# Editing a nanobody against AmpR

Target, the HTH-type transcriptional activator AmpR: MRDWLPLNALRAFESSARHLNFTRAARELNVTQAAVSQQVRMLEERLNIQLFKRLPRGWISPTKGWPYCRC

Starting nanobody (both chains numbered sequentially): QVQLQESGGGLVQAGGSLRLSCAASGSILRILLAGWYRQAPGKQRELVAHSFIFGATDYADSVKGRFTISRDNAKNTVYLQMNSLKPEDTAVYYCNAIIRAPGRPLGDYWGQGTQVTVSS

This is the structural model for those sequences.
Amino acid sequence: MRDWLPLNALRAFESSARHLNFTRAARELNVTQAAVSQQVRMLEERLNIQLFKRLPRGWISPTKGWPYCRC
Amino acid sequence: QVQLQESGGGLVQAGGSLRLSCAASGSILRILLAGWYRQAPGKQRELVAHSFIFGATDYADSVKGRFTISRDNAKNTVYLQMNSLKPEDTAVYYCNAIIRAPGRPLGDYWGQGTQVTVSS
């Protein structure tokens, strides 16, 4: 059982990293923006790291690079 | 489609070491969370170790200090170094990974398992 980093939290993180905006990630995942933000915060707490810097109007930037990004 | 293939299992005497490997097929993969689970006969499958994409790890208490999970992201491969093995470590070991592949939603993948047998 994957209790440490649950799948829904990983989905919220992954979608947020691609969209760089919690509202856009929420639209993709068909959940509320509050739910995405909450799931990402839970990951950050369990990992004891900041995954995103929060910017005005719901924009975010990653604090770390993806190891395999070949966009 | 993404497939996970374990290797490195076998028979080893107590106190010995083994290194398990798990190779993910695919050319452009992001392995967000990788892990090893094990299942002994008559028991539930249990977590052994997790590795998050940015290096954070989590271990079952029963293996802390003896097992080390690592990953080579360029090779899409996850490893479990198992030292100071005990008969209680005897189980089928399964690789698990949460992977983003091009054109697919985030997926939860499992290998077929590799037997580890630790003799006293």

All structures here were computed, and every effect on binding is a prediction rather than a measurement.

## 1. H50M

The binder's H50, in CDR2, rested against target W4. The binder with H50M was predicted to underperform the parent by a wide margin. It could not be placed reliably on the target, so no contacts were available to explain the loss.

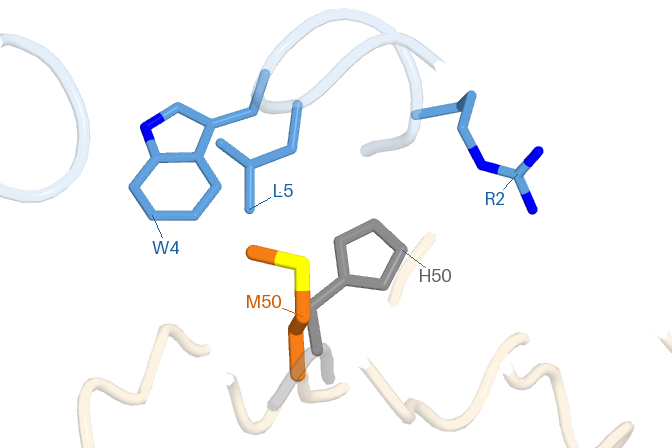
H50M near target R2, W4 and L5, with the old side chain gray, the new one orange and target residues blue. Each close-up shows one of several predicted models, with close polar atoms joined by dashes; a bond that most other predictions lack is treated as absent in the text.

## 2. R30H

In CDR1, R30 lay against target Y68. I'd call R30H neutral for predicted binding, and the parent stayed. Histidine kept that contact, reached target P67 and hydrogen-bonded to the Y68 backbone, but these additions brought no clear benefit.

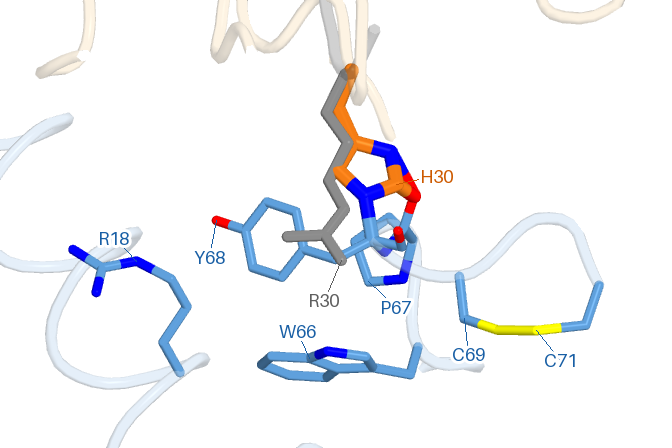
R30H beside target W66, P67 and Y68.

## 3. L32W

L32, also in CDR1, touched F13 and E14 on a target helix. For the L32W mutant, predicted affinity declined. Tryptophan met the same residues, suggesting that its bulk crowded the helix without finding new partners.

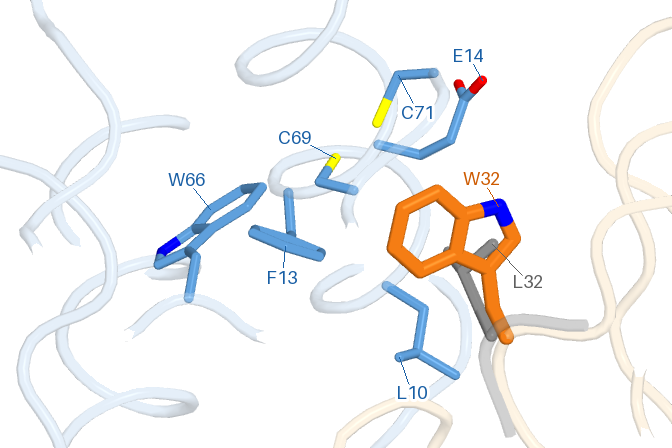
L32W beside target L10, F13 and E14.

## 4. H50M, A56Q and G107S

H50 and A56 in CDR2 both touched target W4, while G107 in CDR3 had no lasting contact. The binder with all three edits was predicted to outbind the parent, and it became the new parent.

M50 and Q56 both met W4, Q56 extended to target L47, and S107 grazed target R11. Binder L106 gained contact with target L7 and a backbone hydrogen bond to R11, although binder D108 lost its salt bridge to target R2. Fuller coverage around W4 may have helped, but no single edit could be credited. H50M, so damaging alone, evidently depended on its company.

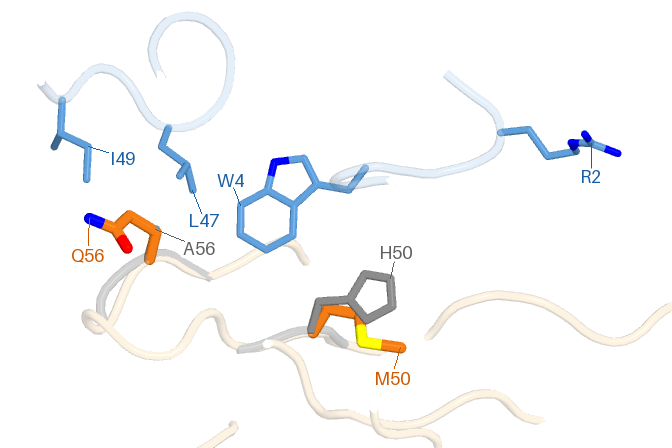
A56Q and H50M near target W4 and L47.

## 5. I98V

I98 in CDR3 sat against target L7 and L10. I'd call I98V neutral for modelled binding, and it was not kept. Valine still reached both leucines, so a slightly smaller branched side chain seemed sufficient.

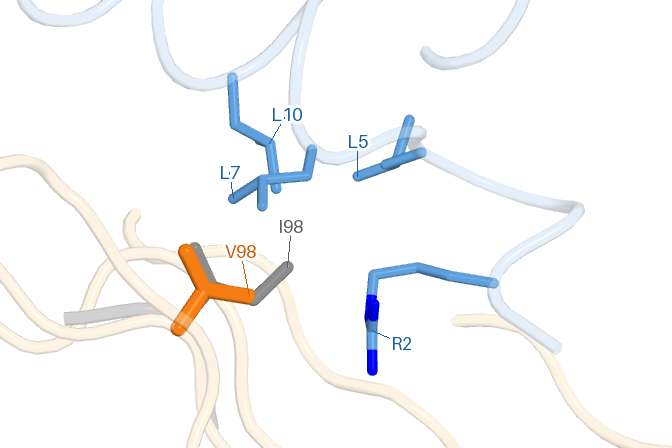
I98V beside target L7 and L10.

## 6. D58F, I98L and R100G

D58 in CDR2 touched target W4, I98 met target L7 and L10, and R100 in CDR3 formed a salt bridge with target E14 while lying near the like-charged R18. For this mutant, predicted affinity fell steeply, and no dependable complex emerged. Glycine would remove the salt bridge and loosen the loop, a plausible cause, but the three effects could not be separated.

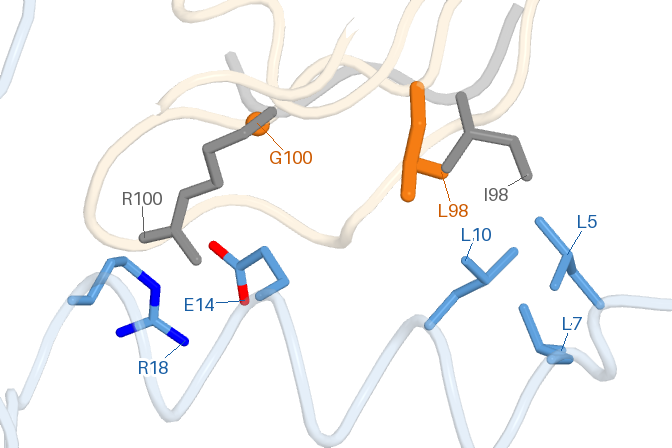
I98L and R100G near target L7, L10, E14 and R18.

## 7. R30H

In the current parent, R30 contacted target W66 and Y68. The binder with R30H was predicted to outbind the parent, and the edit was carried forward. Histidine retained only W66, and binder I53 lost its own contact with that residue, so the contacts did not explain the gain. The same edit had been neutral in mutant 2, which pointed to a dependence on background.

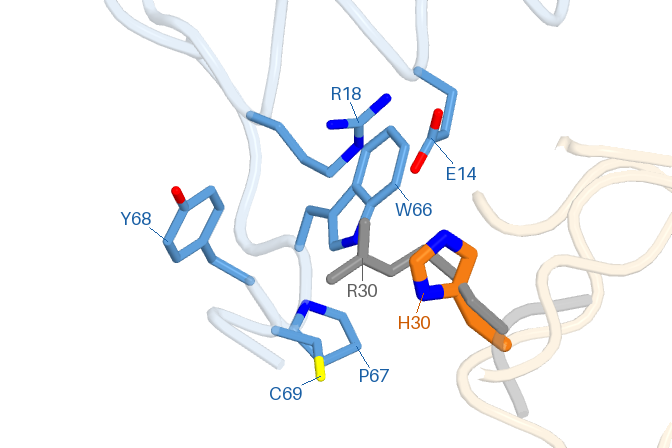
R30H near target E14, W66 and Y68.

## 8. F54W

F54 in CDR2 lay against target F13, L51 and K64. I'd call F54W a loser for predicted binding. Tryptophan kept F13 and L51 and traded K64 for target L47 and W66, but the binder shifted, and its L33 left target W4 and L5. The larger ring probably fitted only at the expense of neighboring contacts.

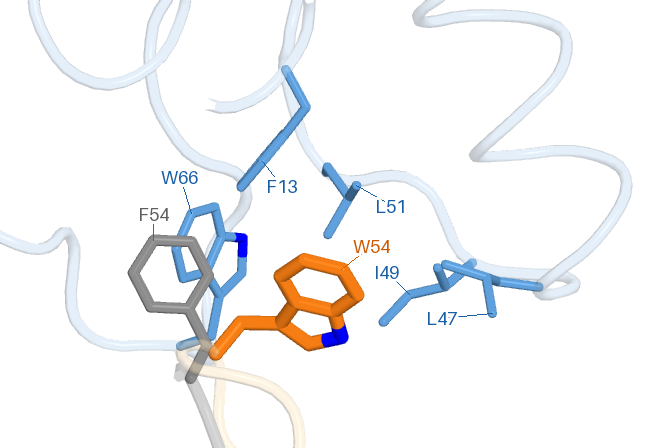
F54W near target F13, L47, L51 and W66, with the old binder laid onto the new pose.

## 9. F52I

F52 in CDR2 nestled among target W4, L5, L10, F13 and L47. For the F52I mutant, computed affinity dropped sharply. Isoleucine reached only L5, the binder moved, and its L33 and M50 both lost W4. Being hydrophobic was apparently insufficient here, as the broad, flat ring seemed necessary to span the patch.

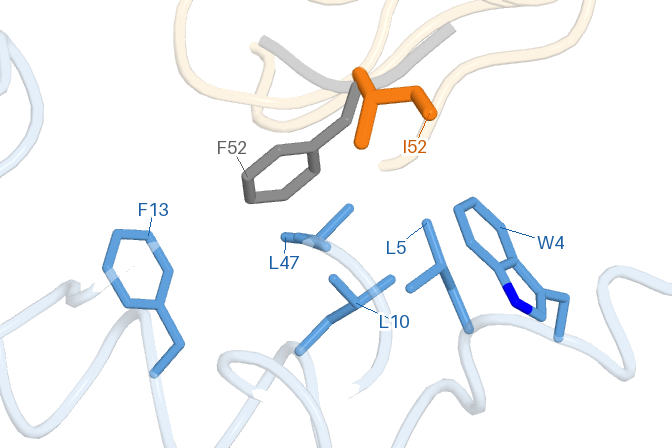
F52I among target W4, L5, L10, F13 and L47.

## 10. L32V

L32 now touched target L10, F13, E14 and W66. The binder with L32V was predicted to outbind the parent and replaced it. Valine kept only L10 and F13, while binder H30 gained a hydrogen bond to E14 and binder F52 reached target L51. Together with the loss from tryptophan, this suggested a tight site where a smaller side chain let its neighbors settle closer.

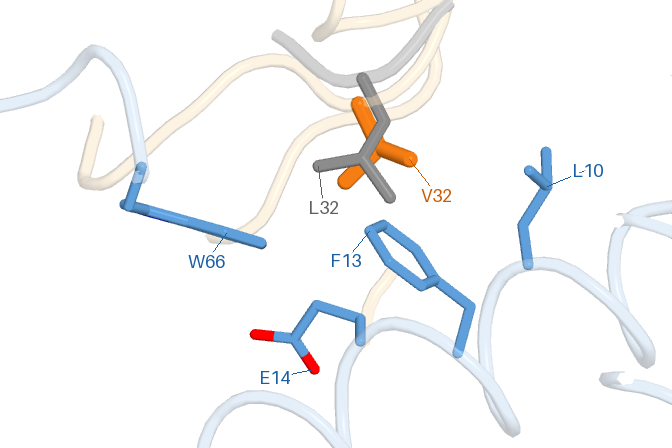
L32V beside target L10, F13, E14 and W66.

## 11. V32R

V32 rested on the hydrophobic target residues L10 and F13. I'd call V32R a heavy loser for predicted binding. The model found no convincing placement for the binder. A long, charged side chain probably suited this cramped, oily spot poorly, even with the target's acidic E14 nearby.

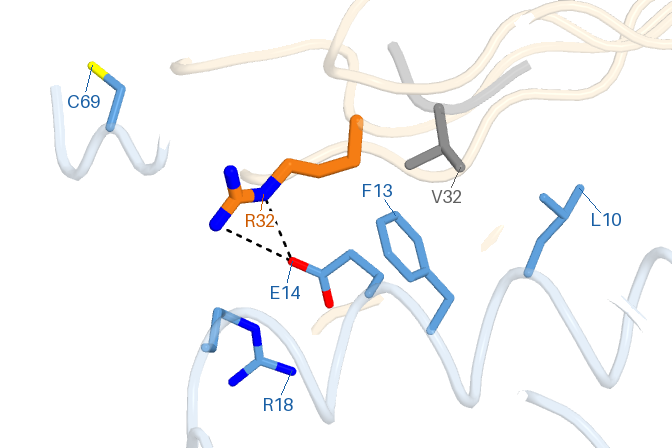
V32R near target L10, F13, E14 and R18.

## 12. D108E

In this parent, D108 in CDR3 formed a salt bridge with target R2. For the D108E mutant, predicted affinity held steady, and the parent stayed. Glutamate preserved the bridge, presumably because the flexible arginine could accommodate either length, though binder F52 lost contact with target W4.

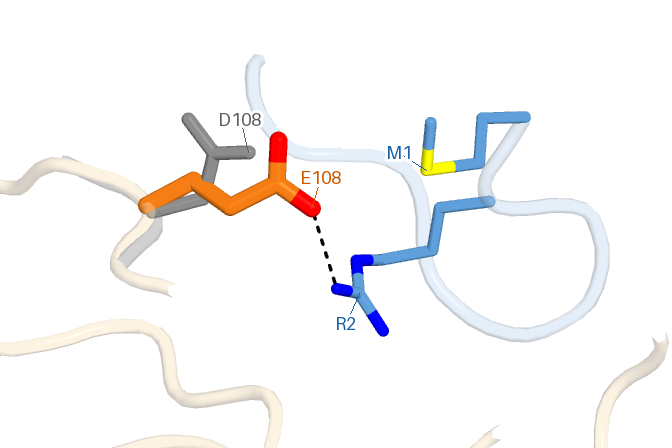
D108E beside target M1 and R2.

## 13. I98V

I98 now contacted target R2, L7 and L10. The binder with I98V was predicted to match the parent and was not retained. Valine touched only L10, suggesting that the other contacts contributed little.

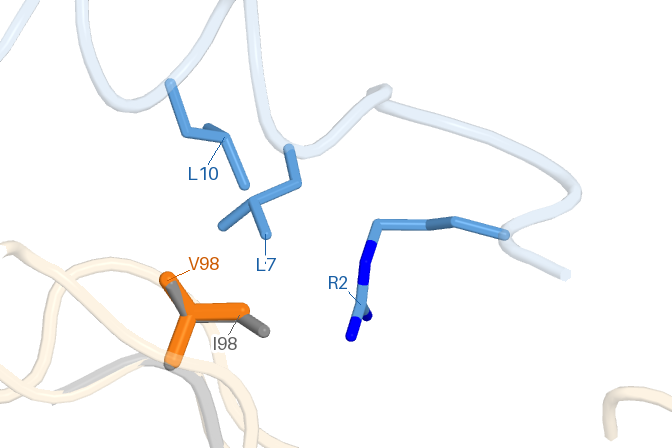
I98V near target R2, L7 and L10.

## 14. H30R, M50H and S107R

H30 hydrogen-bonded to target E14 and W66 and touched Y68, M50 lay against target W4, and S107 brushed target R11. I'd call this combination a loser for predicted binding.

R30 merely skimmed target C69, H50 kept W4, and R107 found no stable partner. Binder I53 also lost target W66 and P67. Giving up the H30 hydrogen bonds may have mattered, but the edits were not separated on this parent.

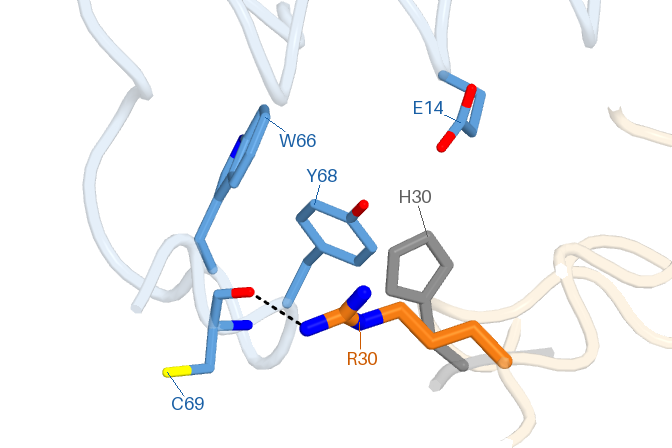
H30R near target E14, W66, Y68 and C69.

## 15. I98V, R104Y and D108E

Within CDR3, I98 met target R2, L7 and L10, R104 had no regular partner, and D108 paired with R2. For this mutant, modelled affinity was about unchanged, so the parent stayed. V98 kept only L10, while neither Y104 nor E108 held a contact. The R2 salt bridge therefore looked dispensable, although rearranged binder contacts around target W4 may have compensated.

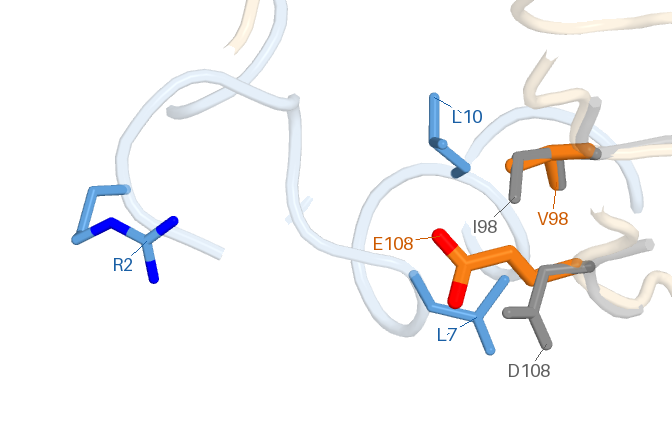
I98V and D108E near target R2, L7 and L10.

## 16. H30V, F52Y and D108Y

H30 hydrogen-bonded to target E14 and W66, F52 filled the hydrophobic patch around target L10 and F13, and D108 paired with target R2. The binder with these edits was predicted to fall far short of the parent, and its position on the target was uncertain. Burying a tyrosine hydroxyl, losing the histidine's hydrogen bonds or removing the acid could each have contributed.

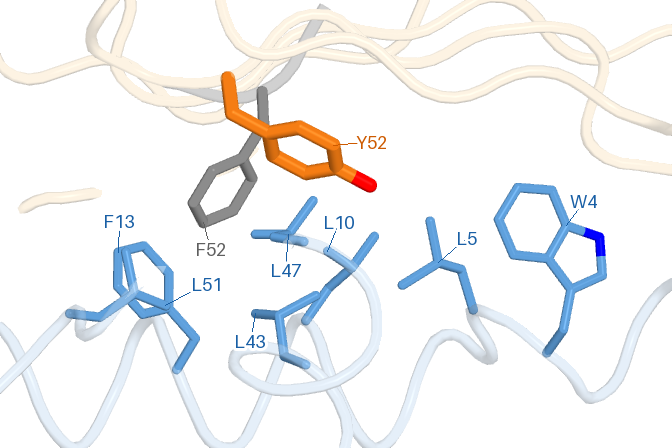
F52Y among target W4, L5, L10, F13, L47 and L51.

## 17. D58E

D58 lay against target W4. I'd call D58E neutral for predicted binding, and it was left out. Glutamate made the same contact, so the extra length apparently offered nothing.

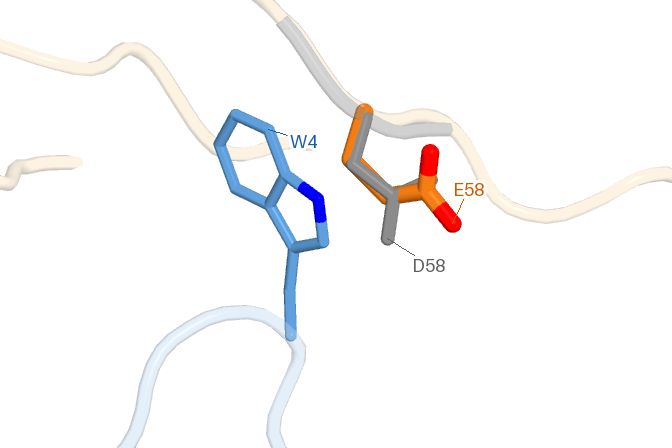
D58E beside target W4.

## 18. D58F

The edit replaced D58, still beside target W4, with an aromatic residue. For the D58F mutant, predicted affinity held steady, and the parent remained. Phenylalanine touched W4 and target L47, but binder L33 and F52 lost W4, perhaps cancelling any gain. This tolerance hinted that I98L or R100G had caused the loss in mutant 6, though that parent differed.

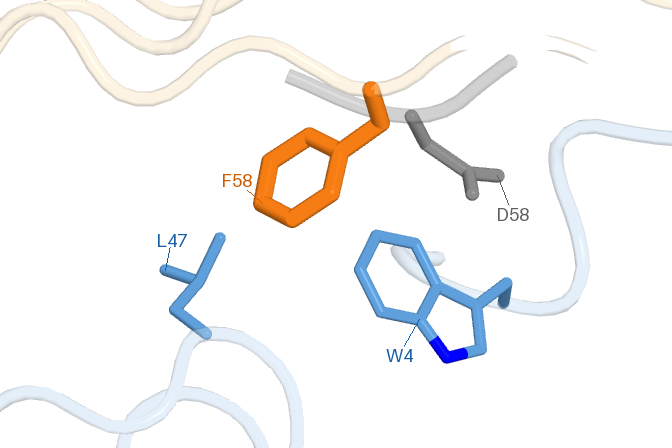
D58F beside target W4 and L47.

## What AmpR wants from a binder

The best design was mutant 10, which carried R30H, L32V, H50M, A56Q and G107S and was predicted to bind far better than the starting nanobody.

Final sequence: QVQLQESGGGLVQAGGSLRLSCAASGSILHIVLAGWYRQAPGKQRELVAMSFIFGQTDYADSVKGRFTISRDNAKNTVYLQMNSLKPEDTAVYYCNAIIRAPGRPLSDYWGQGTQVTVSS

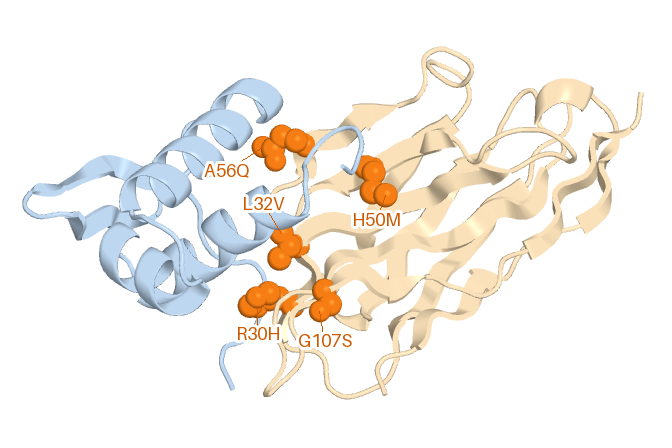
The final complex, with the target pale blue, the binder pale orange and the side chains changed from the start as orange spheres.

The predictions favored a close hydrophobic fit over target W4, L5, L10, F13, L47 and L51. Phenylalanine suited binder positions 52 and 54, supported by L33, while position 32 did best with a small nonpolar valine. Position 98 accepted isoleucine or valine against target L10. M50 and Q56 covered target W4, but were favored only as a set with S107.

Around this core, the predictions favored histidine at binder position 30, within hydrogen-bonding reach of target E14 and W66. The best design also retained the salt bridge from its R100 to E14 and hydrogen bonds from framework R71 and N73 to target Y68, although none of these was tested alone. Binder position 58 tolerated acidic or aromatic side chains, and position 108 accepted either acid.

The predictions argued against bulk or positive charge at binder position 32, a larger ring at 54, loss of the ring at 52, and H50M on its own. Additional contacts did not reliably improve predicted binding, and fit with the neighboring residues appeared to matter more.